# Tuning an antibody against a DUF721 domain-containing protein

The target, a DUF721 domain-containing protein from a Planctomycetota bacterium: MAEHRKRSPHDADSIGDILDSWLAKVERETMGPTQRVAAAWQGVIRENERFKKTRVAAFRSGVAVIEVASPPLCAELAQFQRTRLLERLKEFMEGDPVVRDLRFRLGAF

The starting antibody Fv: VH: EVQLLESGGRLVQPGGSLTLSCAASGFTFSRNVMSWLRQAPGKGLEWVSGIYGRTGSTYYAASVKGRFTISRDNSKNTLYLQMNSLTADDTAVYYCAKESLRLWPDFVFDYWGQGTLVTVSS VL: DIQMTQSPSTLSASVGDRVNITCRASQSILDYLAWYQQKPGKAPKFLMYKASKLHTGVPSRFSGSGSGTEFTLTISSLQPDDFATYYCQHSRSDTPTFGQGTKVEIK

The site was largely helical and highly charged. Target E87 and E91 faced CDR-H2, R84, L85 and R88 faced CDR-H3, and R50, E76 and F80 met the light chain. Antibody residues are labelled heavy or light and numbered sequentially along each chain; unlabelled residues are the target's.

All structures and outcomes here were predicted, not measured, and real binding may differ. Each design was built on the best so far, called the working design, and only improvements were kept.

## The loops around E76, R84 and E91

The first design combined heavy Y52->L, light Y32->D and light R92->W. Heavy Y52 had rested against E87 and E91, light Y32 against R50 and E76, and light R92 against E76, F80 and Q81. This form was predicted to perform far worse than the working design. No reliable complex emerged, though aspartate near E76 may have caused repulsion.

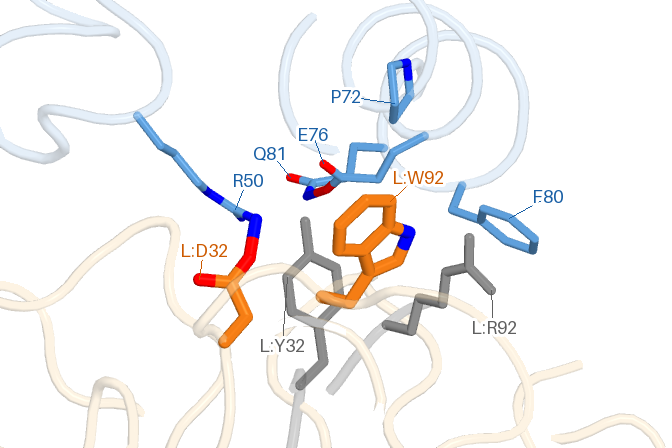
Light R92->W and Y32->D near R50, E76 and F80, with old side chains gray, new ones orange and target residues blue. These views use one predicted model apiece and draw its polar contacts as dashes; the description keeps to bonds found in a majority of the models.

Heavy F107->E, light S91->Q and light D94->T altered three neighbours of R84, of which the serine only grazed it. Compared with the working design, this binder showed a loss of predicted affinity. Its placement was uncertain, leaving the cause unclear.

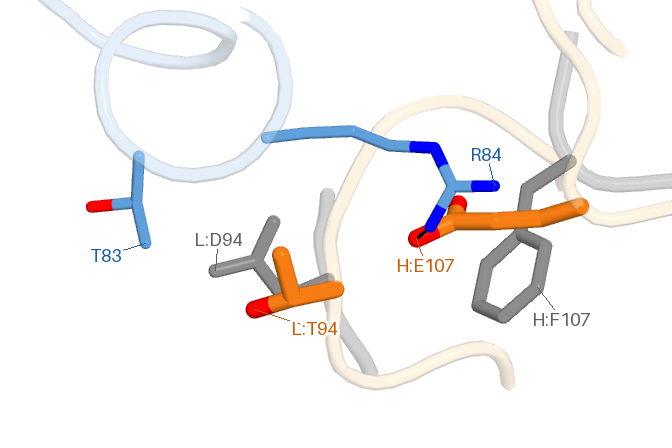
Light D94->T and heavy F107->E beside T83 and R84.

Heavy Y52->P, D106->E and F107->Y replaced, respectively, contacts with E87 and E91, a salt bridge to R50 and packing against R84. The variant was expected to bind far worse. It had no dependable pose; proline may have distorted CDR-H2.

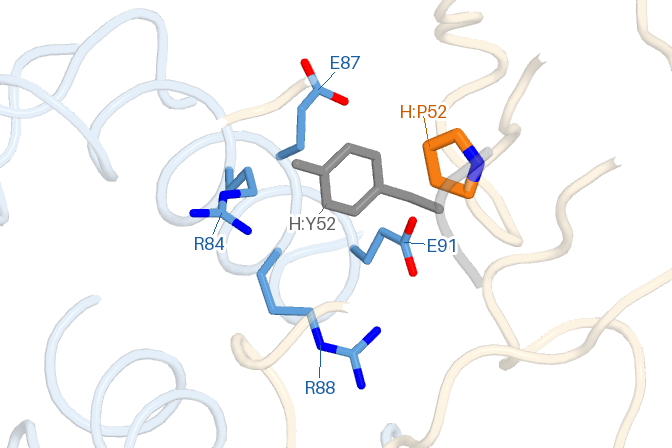
Heavy Y52->P near E87 and E91.

Heavy L101->D, heavy F107->P and light R92->L changed residues that had brushed R88, leaned on R84 and paired with E76, respectively. They made for a worse predicted binder. The leucine kept F80 and Q81, but salt bridges to E76 and R50 vanished, and the aspartate hardly reached R46 or R88. A new bridge from light D94 to R84 apparently could not compensate.

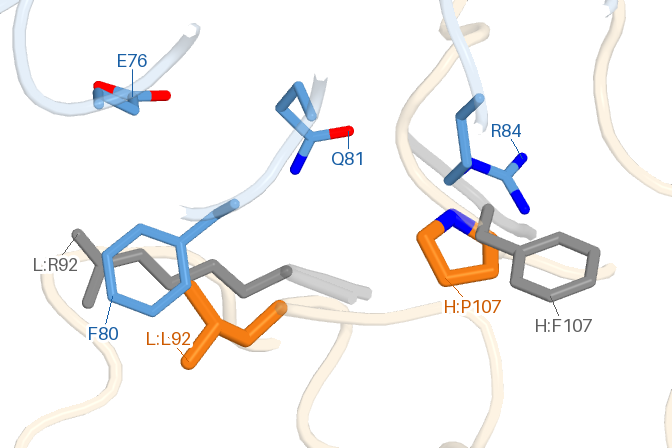
Light R92->L and heavy F107->P near E76, F80 and R84.

Heavy G56->R, at a position without steady contact, accompanied light R92->F and D94->F, which replaced partners of E76 and R84. The computed binding outcome was a loss. No trustworthy structure was available to explain it.

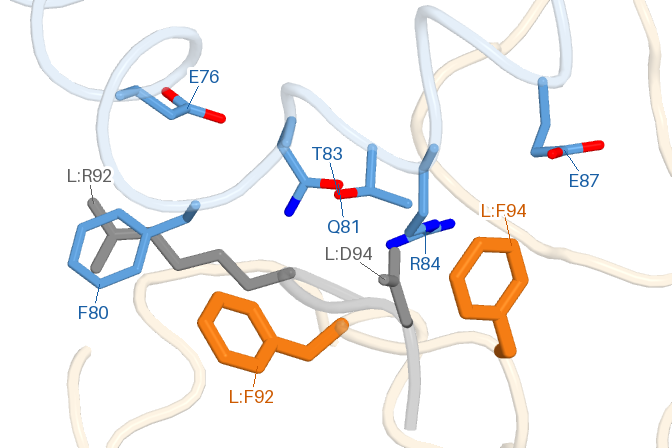
Light R92->F and D94->F near E76, F80 and R84.

Heavy G56->A came with light L30->N and R92->K, both at positions touching E76. Predicted recognition of the target was far poorer, with no settled pose. Keeping a positive charge at light 92 was evidently insufficient in this combination.

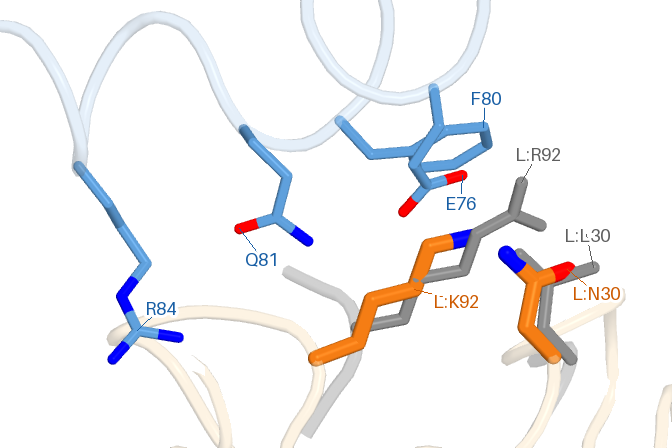
Light R92->K and L30->N near E76 and F80, with the variant laid onto the earlier pose.

Heavy L101->E and R102->E put acids where leucine had skimmed R88 and arginine had lacked a steady partner. This form was modelled to perform far worse. Its position was unresolved, but the sharp shift in charge may have unsettled CDR-H3.

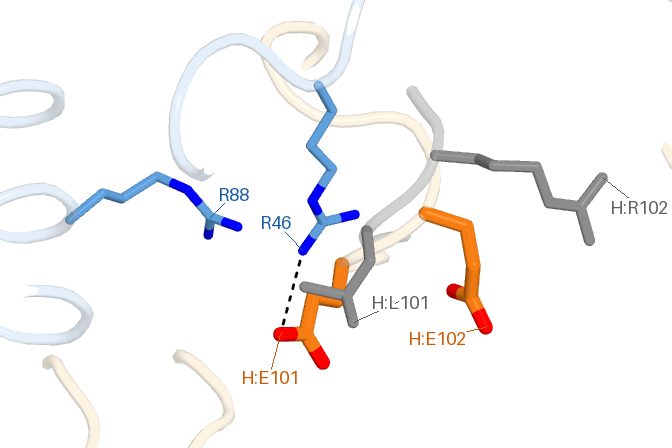
Heavy L101->E and R102->E near R46 and R88.

Heavy G53->H enlarged a residue with a backbone hydrogen bond to E91, while light R92->F removed the charge paired with E76. The binder showed a large loss of predicted affinity. It could not be placed reliably; histidine perhaps crowded a turn suited to glycine.

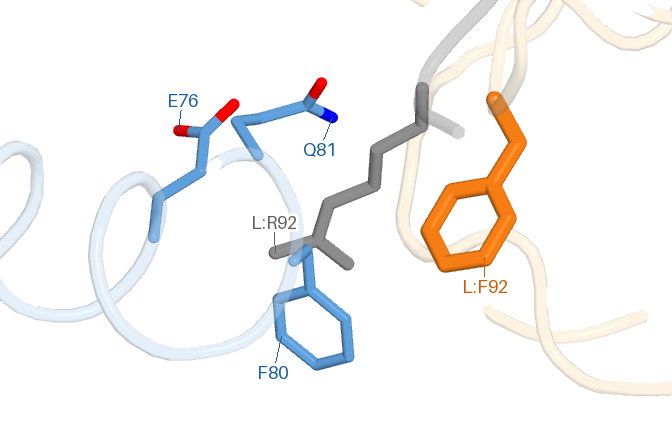
Light R92->F near E76, F80 and Q81.

Heavy S57->R replaced a hydrogen-bond partner of E87, and light Y32->L removed a ring lying against R50 and E76. The pair was expected to bind far worse. No clear arrangement emerged, so neither change could be singled out.

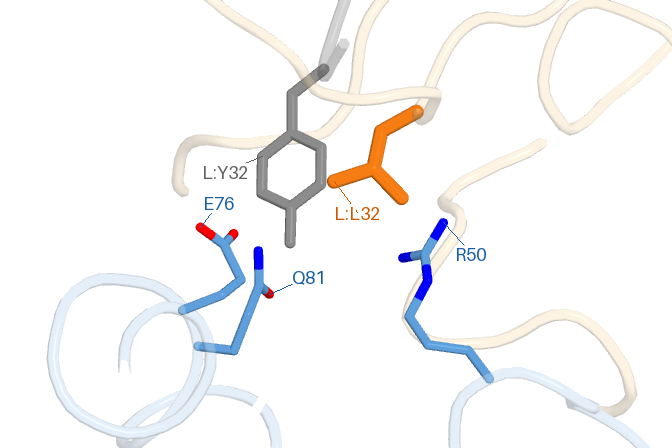
Light Y32->L near R50, E76 and Q81.

## The R84–R88 helix face and its flanks

Heavy W104->F, heavy F107->V and light R92->L each shrank a side chain. The tryptophan had nestled among V44, R84, L85 and R88, the phenylalanine had touched R84, and the arginine had bridged to E76. Together the changes made for a far better predicted binder, which became the working design.

Heavy F104 kept its neighbours except V44, heavy V107 still met R84, and light L92 held F80 and Q81. Hydrogen bonds appeared from heavy Y52 to R84 and, through backbone, from heavy R31 to R88, while the E76 and R50 salt bridges disappeared. Smaller hydrophobic residues may have let the antibody settle better against the helix. Light R92->L had also appeared in a losing design, so its companions seemed to matter.

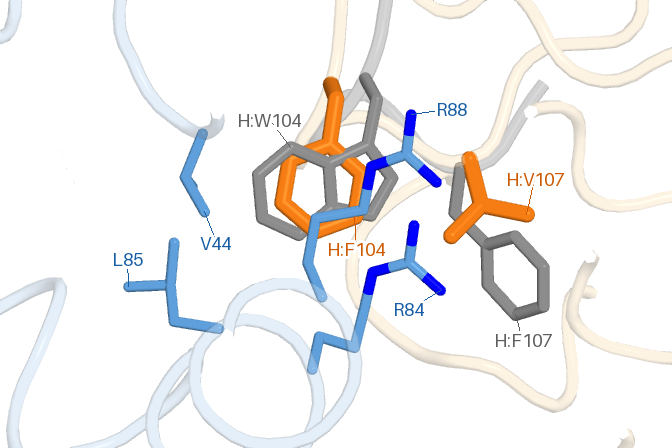
Heavy W104->F and F107->V near V44, R84, L85 and R88.

Heavy T55->L, heavy L101->R and light L30->Y followed. The threonine had bonded to E87 and E91, heavy L101 had grazed R88, and light L30 had touched E76 and F80. The computed outcome was a large loss. Heavy L55 retained only K90, light Y30 only F80, and the recently gained bonds to R84 and R88 disappeared. Losing threonine's hydroxyl probably hurt, as might placing arginine near R88.

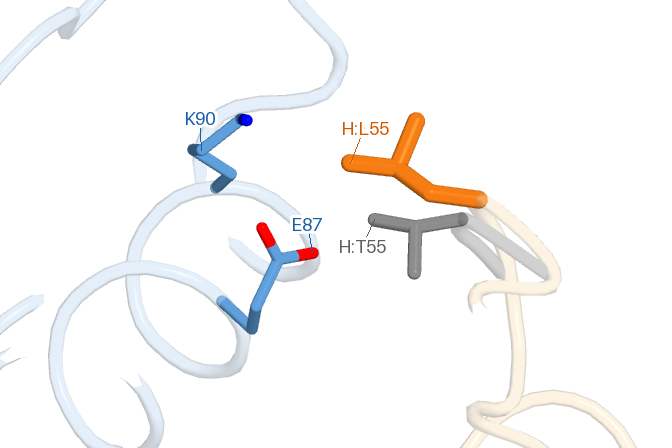
Heavy T55->L near E87 and K90, with the old binder laid onto the new pose.

Heavy G53->F and P105->V altered residues with backbone bonds to E91 and R84, respectively, while light D94->W replaced a salt-bridge partner of R84. Predicted recognition was far poorer. Without a credible pose, crowding by the new rings remained only a guess.

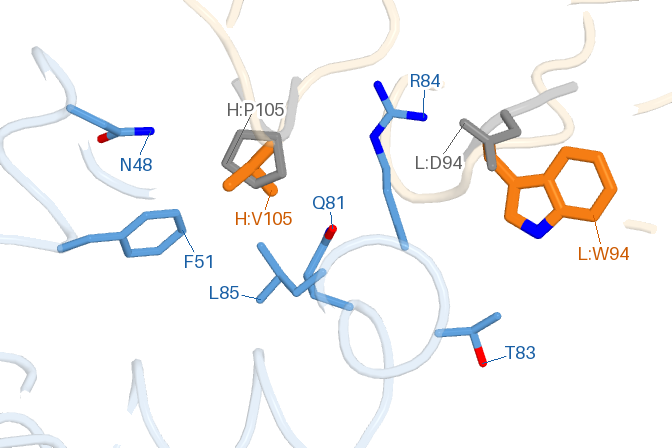
Heavy P105->V and light D94->W near F51, Q81 and R84.

Heavy G56->K and L101->E changed a glycine with no regular partner and the leucine at the edge of R88. This form was predicted to perform better and became the working design. The lysine made no steady contact, whereas the glutamate formed salt bridges with R46 and R88, making it the likelier contributor, though it was never tested alone. Its earlier failure may have reflected the accompanying heavy R102->E or the bulkier original interface.

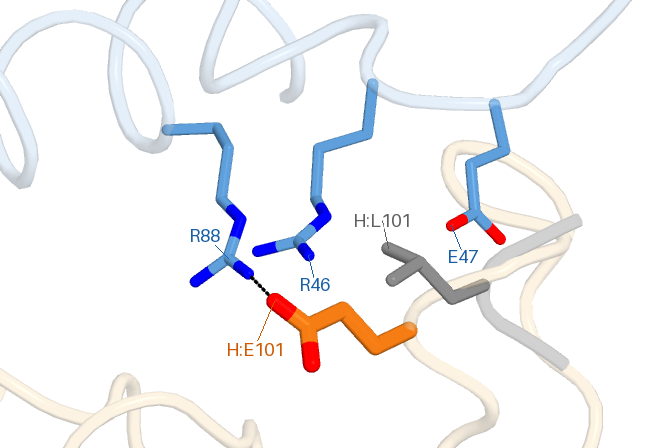
Heavy L101->E near R46, E47 and R88.

## The light-chain edge and the neighbouring heavy loops

Heavy S57->G, heavy Y59->F and light Y32->K replaced, respectively, a hydrogen bond to E87, a faint contact with T83, and hydrogen bonds to E76 and Q81. The binder showed a loss of predicted affinity. Glycine scarcely reached E87, and lysine paired with E76 but sat near positive R50. That repulsion and the missing hydrogen bonds plausibly outweighed the new bridge.

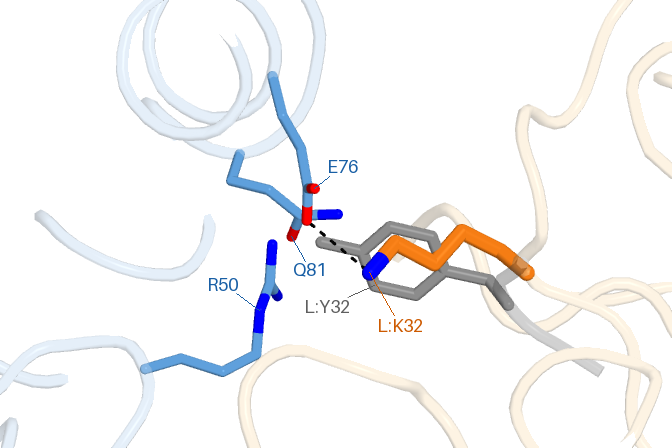
Light Y32->K near R50, E76 and Q81.

Heavy E101->L, heavy V107->F and light L92->R restored starting residues where glutamate had bridged R46 and R88, valine had met R84, and leucine had met F80. The variant was expected to bind far worse. The E76 salt bridge returned, but the glutamate's bridges and the heavy Y52 bond to R84 were lost, apparently a poor exchange.

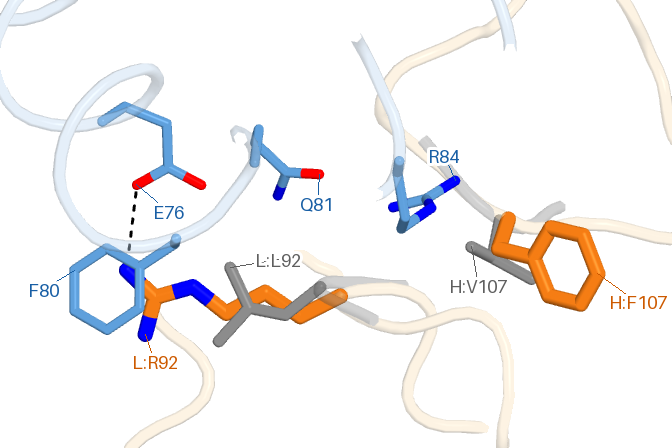
Light L92->R and heavy V107->F near E76, F80 and R84.

Heavy V107->D and light L92->V changed side chains resting on R84 and F80. They made for a far worse predicted binder. Both contacts persisted, but aspartate formed no salt bridge with R84, and valine lost the backbone bond to Q81. Heavy Y52 and T55 also lost bonds to R84 and E87, suggesting a shift that spread to CDR-H2.

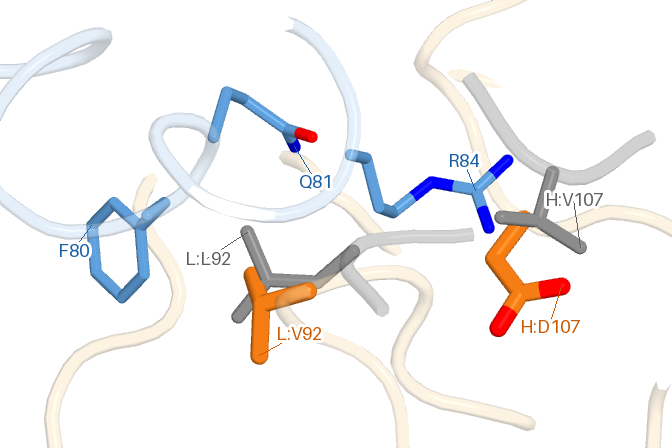
Light L92->V and heavy V107->D near F80, Q81 and R84.

Heavy E101->G, heavy F104->W and light L92->R replaced the acid between R46 and R88, the ring against L85, and the leucine on F80. The computed outcome was a large loss. Contact with V44 and bridges to E76 and R50 returned, while the glutamate's bridges and the heavy R31 and Y52 hydrogen bonds disappeared. The larger residues probably pushed the antibody back toward its original seating.

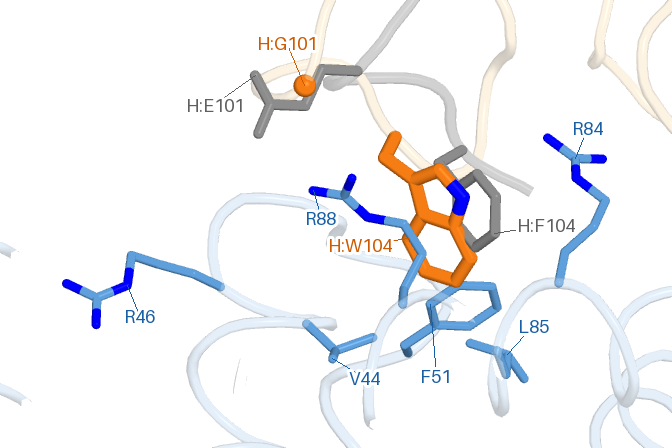
Heavy F104->W and E101->G near V44, R46, L85 and R88.

## The whole interface

The best design carried heavy G56->K, L101->E, W104->F and F107->V with light R92->L. It had a confidently modelled interface and was predicted to bind far better than the start.

Its sequence: VH: EVQLLESGGRLVQPGGSLTLSCAASGFTFSRNVMSWLRQAPGKGLEWVSGIYGRTKSTYYAASVKGRFTISRDNSKNTLYLQMNSLTADDTAVYYCAKESERLFPDVVFDYWGQGTLVTVSS VL: DIQMTQSPSTLSASVGDRVNITCRASQSILDYLAWYQQKPGKAPKFLMYKASKLHTGVPSRFSGSGSGTEFTLTISSLQPDDFATYYCQHSLSDTPTFGQGTKVEIK

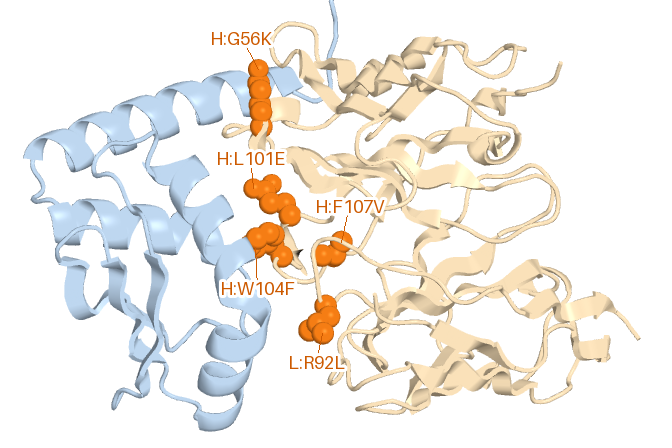
The final complex, with the target pale blue, the antibody pale orange and changed side chains as orange spheres.

Because changes came in groups, the lessons for single positions are inferences. The predictions favored moderately sized hydrophobic residues: phenylalanine at heavy 104 against R84, L85 and R88, valine at heavy 107 against R84, and leucine at light 92 against F80. They also favored glutamate at heavy 101, within reach of R46 and R88. Around these, they favored keeping the hydrogen bonds of heavy Y52, G53, T55 and S57 to R84, E87 and E91, and those of light Y32 to E76 and Q81.

The predictions argued against stripping those hydroxyl groups, enlarging heavy G53 or placing an acid at heavy 107. Above all, they favored a close fit along the helix from R84 to E91, even at the cost of salt bridges to R50 and E76.